The target was a peptidyl-tRNA hydrolase from an unclassified Ishigurovirus, possibly just one domain of the protein. The site was a mostly helical surface, together with neighbouring strands and loops, and the binder was a nanobody.

Target sequence: MKKCYVFVHRGVKGSYTGIQALHAAVRLVSQNQDHPDIKAWADEFETVVILDGGNSSNMRTIYSLLTFADNPSATFRETDMDNLVTAIAYVPSEVEYMDIENIKLNGIGNLSSSIVDVIANSKTHRG

Starting nanobody: QVQLQESGGGLVAAGGSLRLSCAASGNTSGIIVMGWYRQAPGKERELVASIVGDRYPHYADSVKGRFTISRDNAKNTVYLAMASLKPEDTAVYYCAAGTFEFEDRIPPPDKAFDYWGQGTQVTVSS

Here is the predicted structure of the unmutated complex.
């Protein structure tokens, strides 16, 4: 099972939450058409999980962690919000998926990358 | 406008330990990632470890379980505790720091850091 996790800035409300997530996920695919995990997600599985990305400081922390993650990620900036980064999309590797599920099931946090701990402990975006 | 000063390098026997320190000074308010790279003679510079804030470390596979990165955000100082040192760890170790401002495409880690130290030599004798 492959999922795209999208961190959406806490300041984004209502139906705009899904719109920001959509933009980030489209950019992820557009920028990474040849990447096997991203292509498999986009073509076959297509599950999207929208997570609370917190404030701008927390979004920059997430961005920094993704620099060291296994796969590429993509960001979206909303011009109507003074170019705020409103969404960050990421499709984990197989090892990272296994780590996320182990953390959710067992609470174990010894990880291949720190982003998996953040994903496993993040709440869904309330909108 | 940010200066990074490494210390703690030196000569150590195989199996030994060293602790590197790097203090950031100047306009440090935007730095959210600090880390260590190393370069052995004739090789490309490689990431050893990095830490986002003081909570989220990352390690190269070659050093996992032997090296520990930590950071004191109040002092803008990053540490690398190196244990079970091997001759293959011999290199110049460079401190790096970055603001990690959002880009349209996330750069590779070695292009994401804004500031670099002058390096400190670590030599592990067999």

All structures and binding outcomes here were computed, and none was measured in a laboratory. Residues are numbered sequentially along each chain, without an antibody numbering scheme. Each candidate changed the nanobody and was compared with the parent, the best design up to that point.

## Candidate 1: G53N and I106P

G53 in CDR2 had no steady target contact, while I106 in CDR3 rested against the target's Y63, L66 and T67. The candidate was superior by the score and became the parent.

N53 hydrogen-bonded to target T61, and P106 kept the old contacts while adding S73. Nearby, the backbone of binder D104 and R105 gained hydrogen bonds to target T75 and Y63, respectively. A new polar contact or a stiffer loop could each have helped.

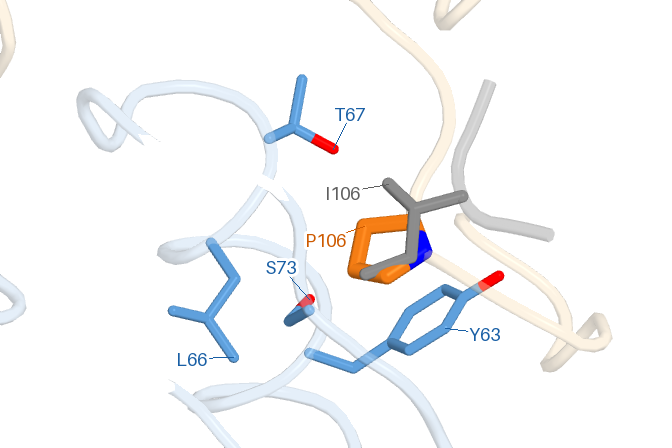
I106P beside target Y63, L66, T67 and S73, with the old side chain gray, the new one orange and target residues blue. In every panel, a dashed line is a polar contact in that particular model; a bond that most other predictions lack is treated as absent in the text.

## Candidate 2: S50A, H58I and P109L

S50 and H58 in CDR2 both touched the target's F68, as did P109 in CDR3, which also met T67. By the score, this trio was superior, and all three changes were carried forward.

The new residues kept the same partners, although binder P107 lost a backbone hydrogen bond to T67. Less polar surroundings plausibly suited the F68 ring, but no single change could be credited.

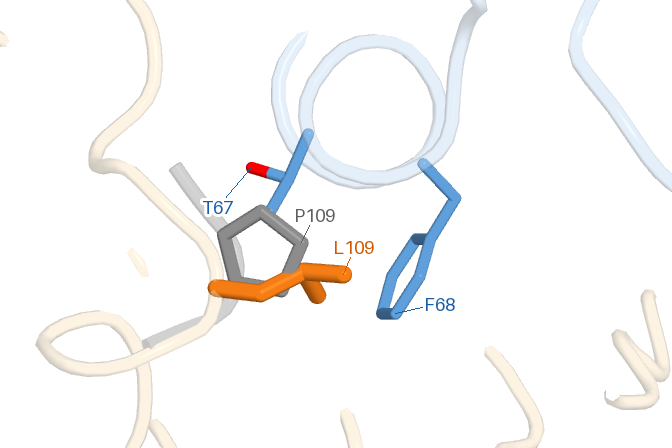
P109L with target T67 and F68.

## Candidate 3: F102L

F102 in CDR3 nestled among target M59, R60, Y63 and V85, its backbone hydrogen-bonded to R77. Leucine scored about the same, so the parent stayed.

L102 gave up only M59. A smaller hydrophobic side chain apparently served this spot adequately, without an aromatic ring.

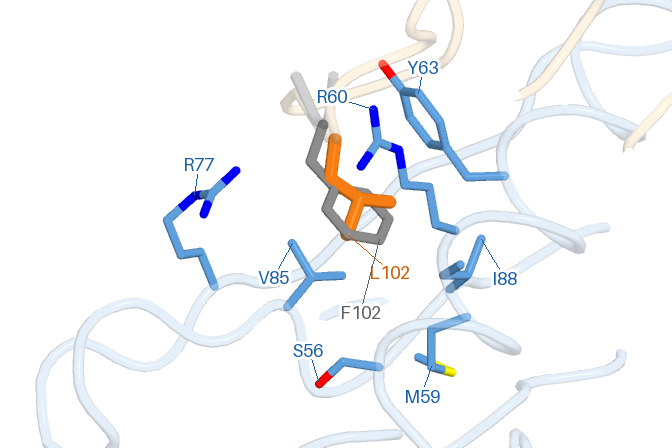
F102L among target M59, R60, Y63, R77 and V85.

## Candidate 4: F100Y and P107H

In CDR3, F100 lay against target S64, T67 and F68, whereas P107 only grazed Y63 and T67. The pair was far inferior by the score and was dropped.

Y100 lost F68, picked up Y63 and made a backbone hydrogen bond to R60, while H107 remained peripheral. The added hydroxyl may have fitted poorly, or losing proline may have loosened the loop.

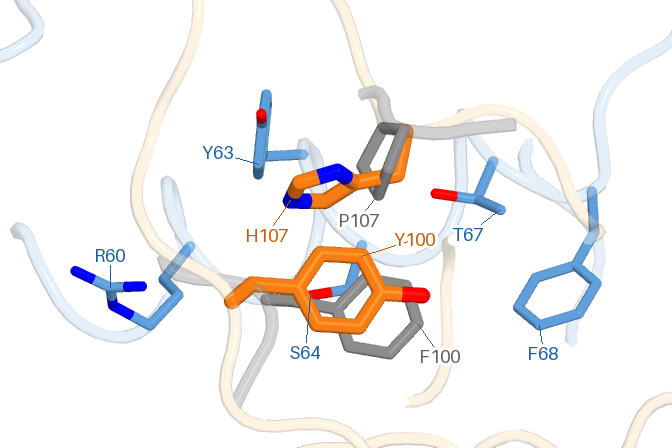
F100Y and P107H near target R60, Y63, S64, T67 and F68.

## Candidate 5: I32R, Y56S and E103V

I32 in CDR1 touched target R60, and Y56 in CDR2 covered T61, L65 and V118. E103 in CDR3 hydrogen-bonded through its backbone to Y63 and T75. The score placed this candidate far below the parent.

No reliable binding arrangement was predicted, leaving no new contacts to interpret. Putting arginine beside R60 and removing the tyrosine ring were both plausible liabilities.

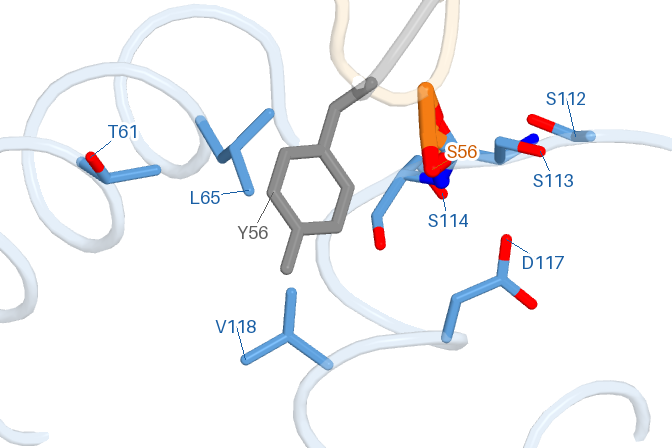
Y56S with target T61, L65, S114 and V118.

## Candidate 6: N53S

The parent's N53 hydrogen-bonded to target T61. Serine left the score essentially level and was not adopted.

S53 barely reached T61. Binder V52 and R105 lost packing against target S64 and Q31, respectively, while P107 regained its bond to T67. The asparagine's hydrogen bond therefore seemed dispensable.

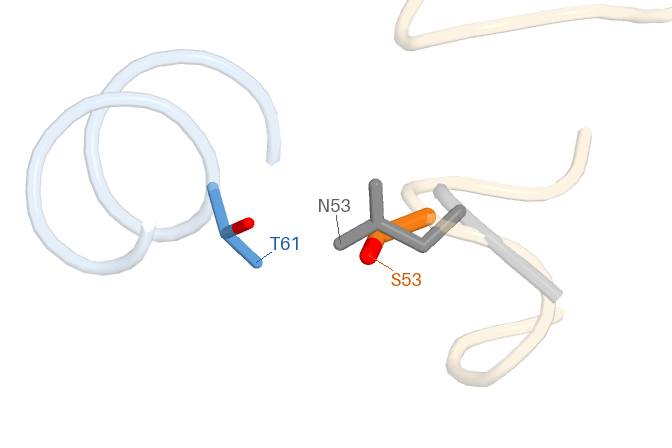
N53S next to target T61.

## Candidate 7: Y56E

Here Y56, which covered target T61, L65 and V118, was replaced on its own. Glutamate proved far inferior by the score.

E56 lost that packing and made only a backbone hydrogen bond to target S114. Binder V52 also lost S64, although P107 bonded to T67. A charged carboxylate was probably a poor substitute for a broad ring over the nonpolar L65 and V118.

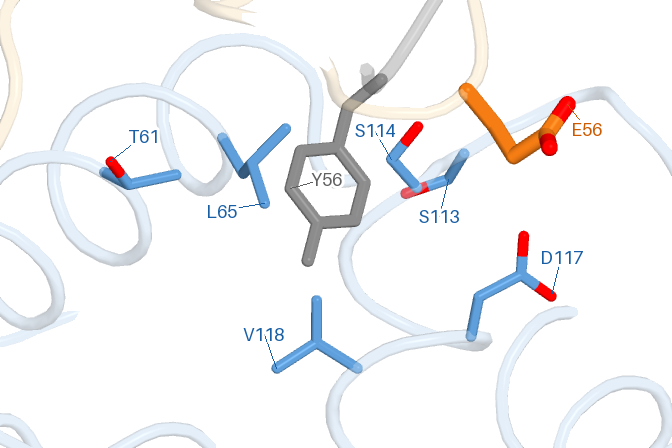
Y56E facing target T61, L65, S114 and V118.

## Candidate 8: I58F

I58 was among the binder residues surrounding target F68. With phenylalanine there, the score hardly moved, and the parent was retained.

F58 also touched F68, but the binder's F113 lost its contact with that ring. The extra bulk may simply have traded one contact for another.

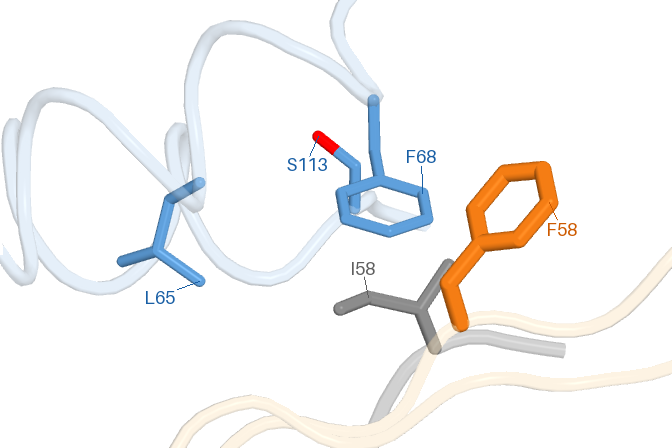
I58F near target L65, F68 and S113.

## Candidate 9: P57T, F100Y and P106K

P57 in CDR2 touched target S113, F100 met S64, T67 and F68, and P106 rested on Y63, L66 and T67. Together the changes were far inferior by the score.

T57 made a backbone hydrogen bond to S114, and K106 left Y63 while bonding to the backbone of target L66, A69 and N71. Binder V52 lost T61 and S64, and E101 lost its bond to Y63. Y100 kept all its partners this time, so lost F68 contact could not be a general explanation for tyrosine's showing. The new hydrogen bonds apparently did not offset lost packing or the removal of two prolines.

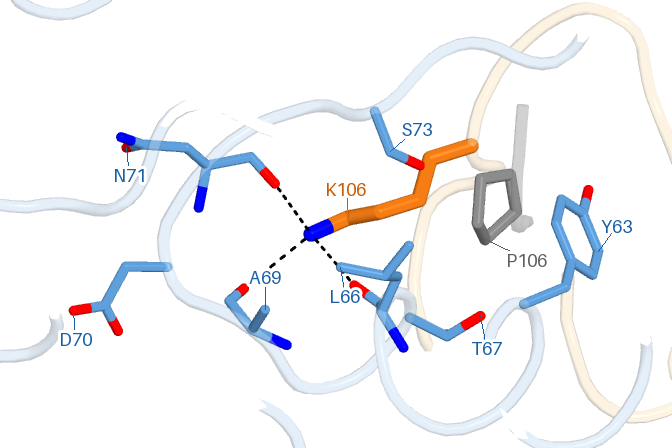
P106K with target Y63, L66, T67, A69 and N71.

## Candidate 10: P106I

This change restored the starting isoleucine where P106 touched target Y63, L66 and T67. It was neither superior nor inferior by the score, and proline stayed.

I106 kept those partners and added S73. Binder R105 gained a bond to the Q31 backbone, while F102 and D104 lost backbone bonds to R77 and T75, respectively. Either nonpolar residue seemed to suit, so proline was not clearly responsible for the first candidate's gain.

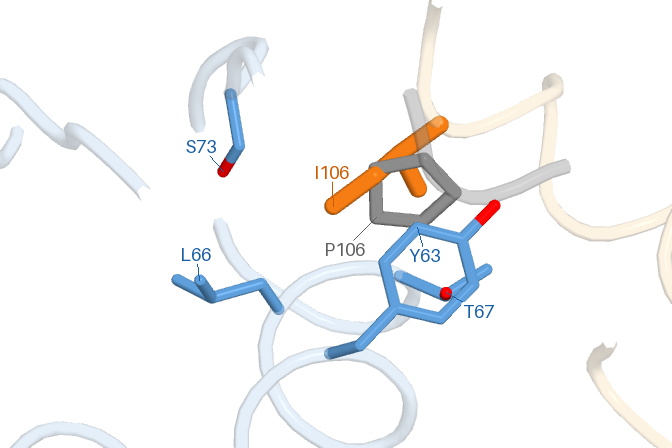
P106I against target Y63, L66, T67 and S73.

## Candidate 11: E101Q

E101 in CDR3 formed a salt bridge with target R60 and a backbone hydrogen bond to Y63. Glutamine roughly tied with the parent and was not kept.

Q101 preserved the backbone bond but lost the salt bridge. The charge pair evidently added little, as often happens when water competes for both partners.

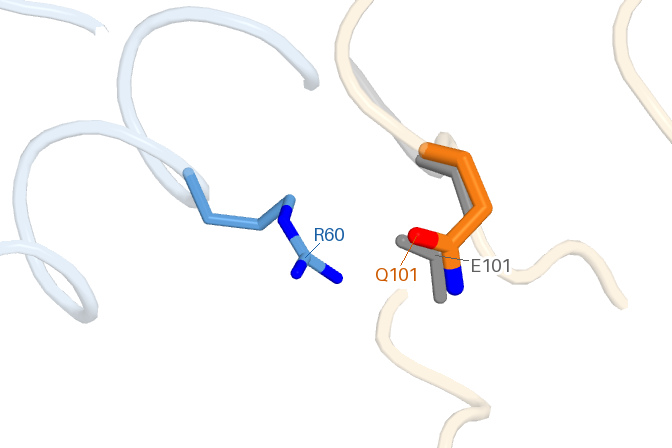
E101Q beside target R60.

## Candidate 12: F100Y, R105T and P107L

F100 sat against target S64, T67 and F68, and P107 skimmed Y63 and T67. R105 in CDR3 touched and hydrogen-bonded to Q31, with a backbone bond to Y63. The result was far inferior by the score.

Y100 lost F68, T105 only brushed Q31 and Y63, and L107 stayed marginal, although P106 gained S73. Every candidate carrying F100Y had now fallen far behind, which cast suspicion on the hydroxyl, but the change was never tested alone.

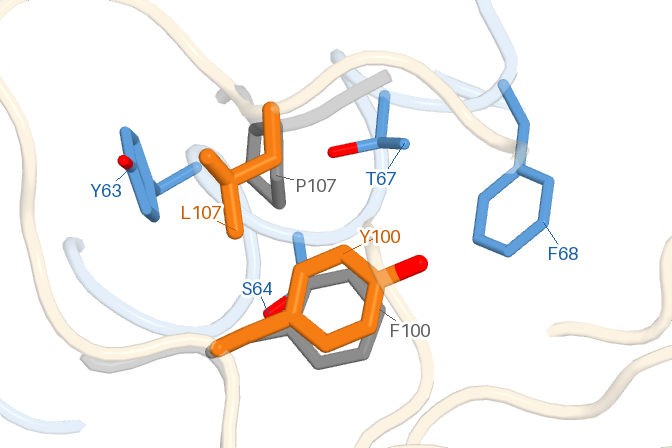
F100Y and P107L with target Y63, S64, T67 and F68.

## Candidate 13: V33T, F100L and R105K

V33 in CDR1 touched target F68, and F100 spanned S64, T67 and F68. R105 engaged Q31 and, through its backbone, Y63. By the score this candidate was inferior, so the parent remained.

T33 still met F68, but L100 reached only S64 and K105 retained only the backbone bond. Binder I32 and V52 gained S64 and F68, respectively. Thinner packing at position 100, added polarity beside F68 or the loss of Q31 could each have contributed.

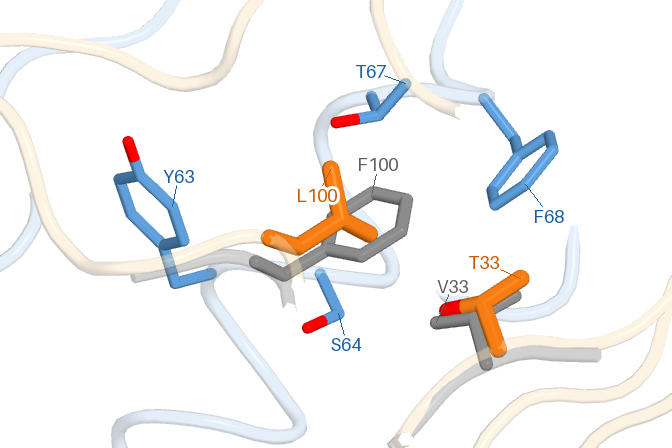
F100L and V33T near target Y63, S64, T67 and F68.

## Candidate 14: N53D, F102K and L109F

N53 bonded to target T61, and L109 touched T67 and F68. F102 sat among M59, R60, Y63 and V85, with a backbone bond to R77. This combination came out far inferior by the score.

D53 kept its bond and F109 kept only F68, while K102 had no stable target contact. Binder E101 and E103 lost backbone bonds, despite some new packing elsewhere. Since leucine had been tolerated at 102, a positive charge in a partly hydrophobic spot bordered by arginines was a likely, though unproven, culprit.

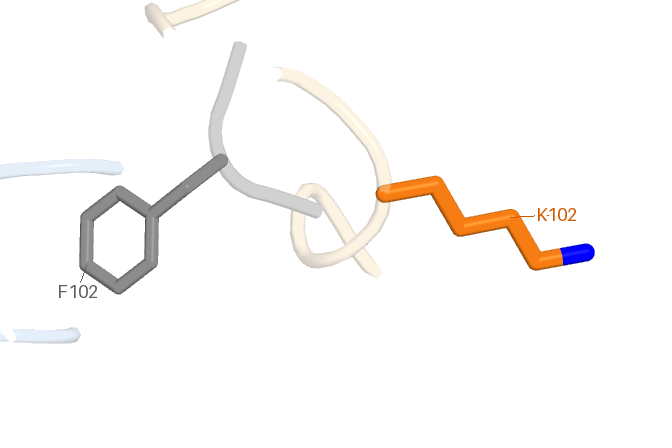
F102K, with the parent laid onto the new pose and no target residue near enough to draw.

## Candidate 15: L109P

L109 rested on target T67 and F68, and this change returned it to the starting proline. The reversal was superior by the score and became the new parent.

P109 touched the same residues, and binder R105 gained a hydrogen bond to the target's Q31 backbone. Proline may have held CDR3 in a more favorable shape. In hindsight, the second candidate's gain probably came from S50A, H58I or both.

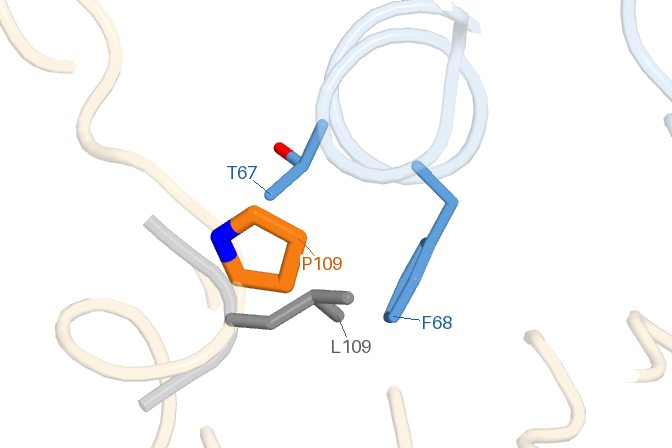
L109P against target T67 and F68.

## Candidate 16: Y56R and I58L

In the new parent, Y56 lay on target T61, L65 and S114, and I58 touched L65 and F68. The score judged the pair far inferior.

R56 formed a salt bridge with target D117 and hydrogen bonds to S113 and S114, but abandoned the tyrosine's packing. L58 kept only F68, binder V52 lost T61, and R105 lost its bond to the Q31 backbone. As with glutamate, polar contacts seemed unable to replace the ring, although I58L may have shared the blame.

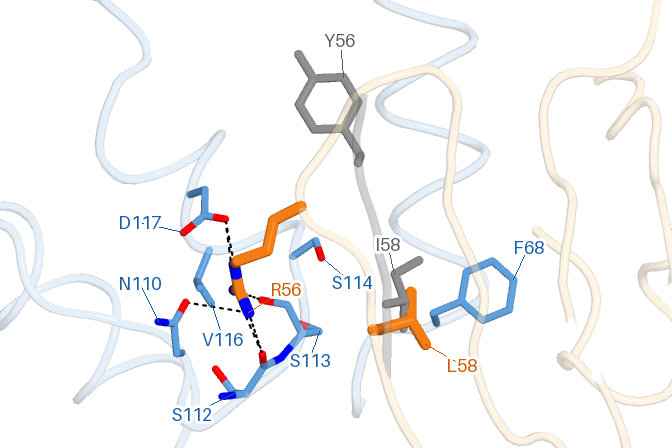
Y56R and I58L with target F68, S113, S114 and D117.

## What the target wanted

Candidate 15 was the best overall, far superior to the start by the score and with a confidently predicted interface. It carried S50A, G53N, H58I and I106P.

Final nanobody: QVQLQESGGGLVAAGGSLRLSCAASGNTSGIIVMGWYRQAPGKERELVAAIVNDRYPIYADSVKGRFTISRDNAKNTVYLAMASLKPEDTAVYYCAAGTFEFEDRPPPPDKAFDYWGQGTQVTVSS

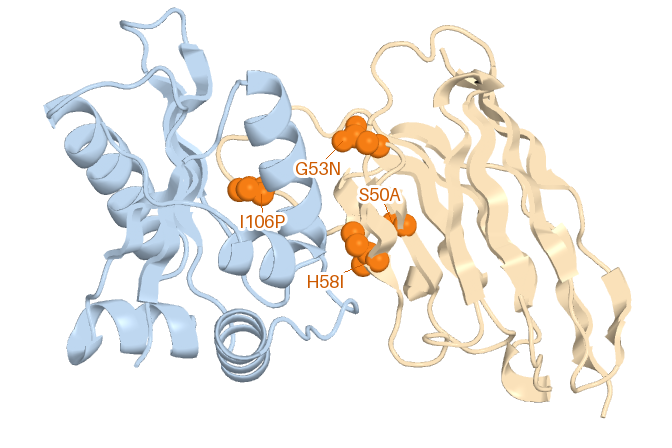
The final complex, with the target pale blue, the binder pale orange and the side chains that differ from the start as orange spheres.

The predictions favored a nonpolar enclosure for target F68, built from binder V33, L47, A50, I58, F100, P109 and F113. Position 58 accepted isoleucine or phenylalanine, while 109 preferred proline to leucine. Phenylalanine looked safest at 100, although its replacements always came with other changes.

On either side, they favored the ring of binder Y56 over target T61 and L65, and a hydrophobic residue, phenylalanine or leucine, at 102 against target Y63 and V85. Proline or isoleucine served at 106. CDR3 backbone hydrogen bonds to the target accompanied this packing, whereas the N53 hydrogen bond and E101 salt bridge each appeared optional.

The predictions argued most directly against glutamate at 56. More tentatively, they disfavored serine or arginine there, tyrosine or leucine at 100 and lysine at 102. Across these candidates, new polar contacts did not rescue predicted binding when the central packing was given up.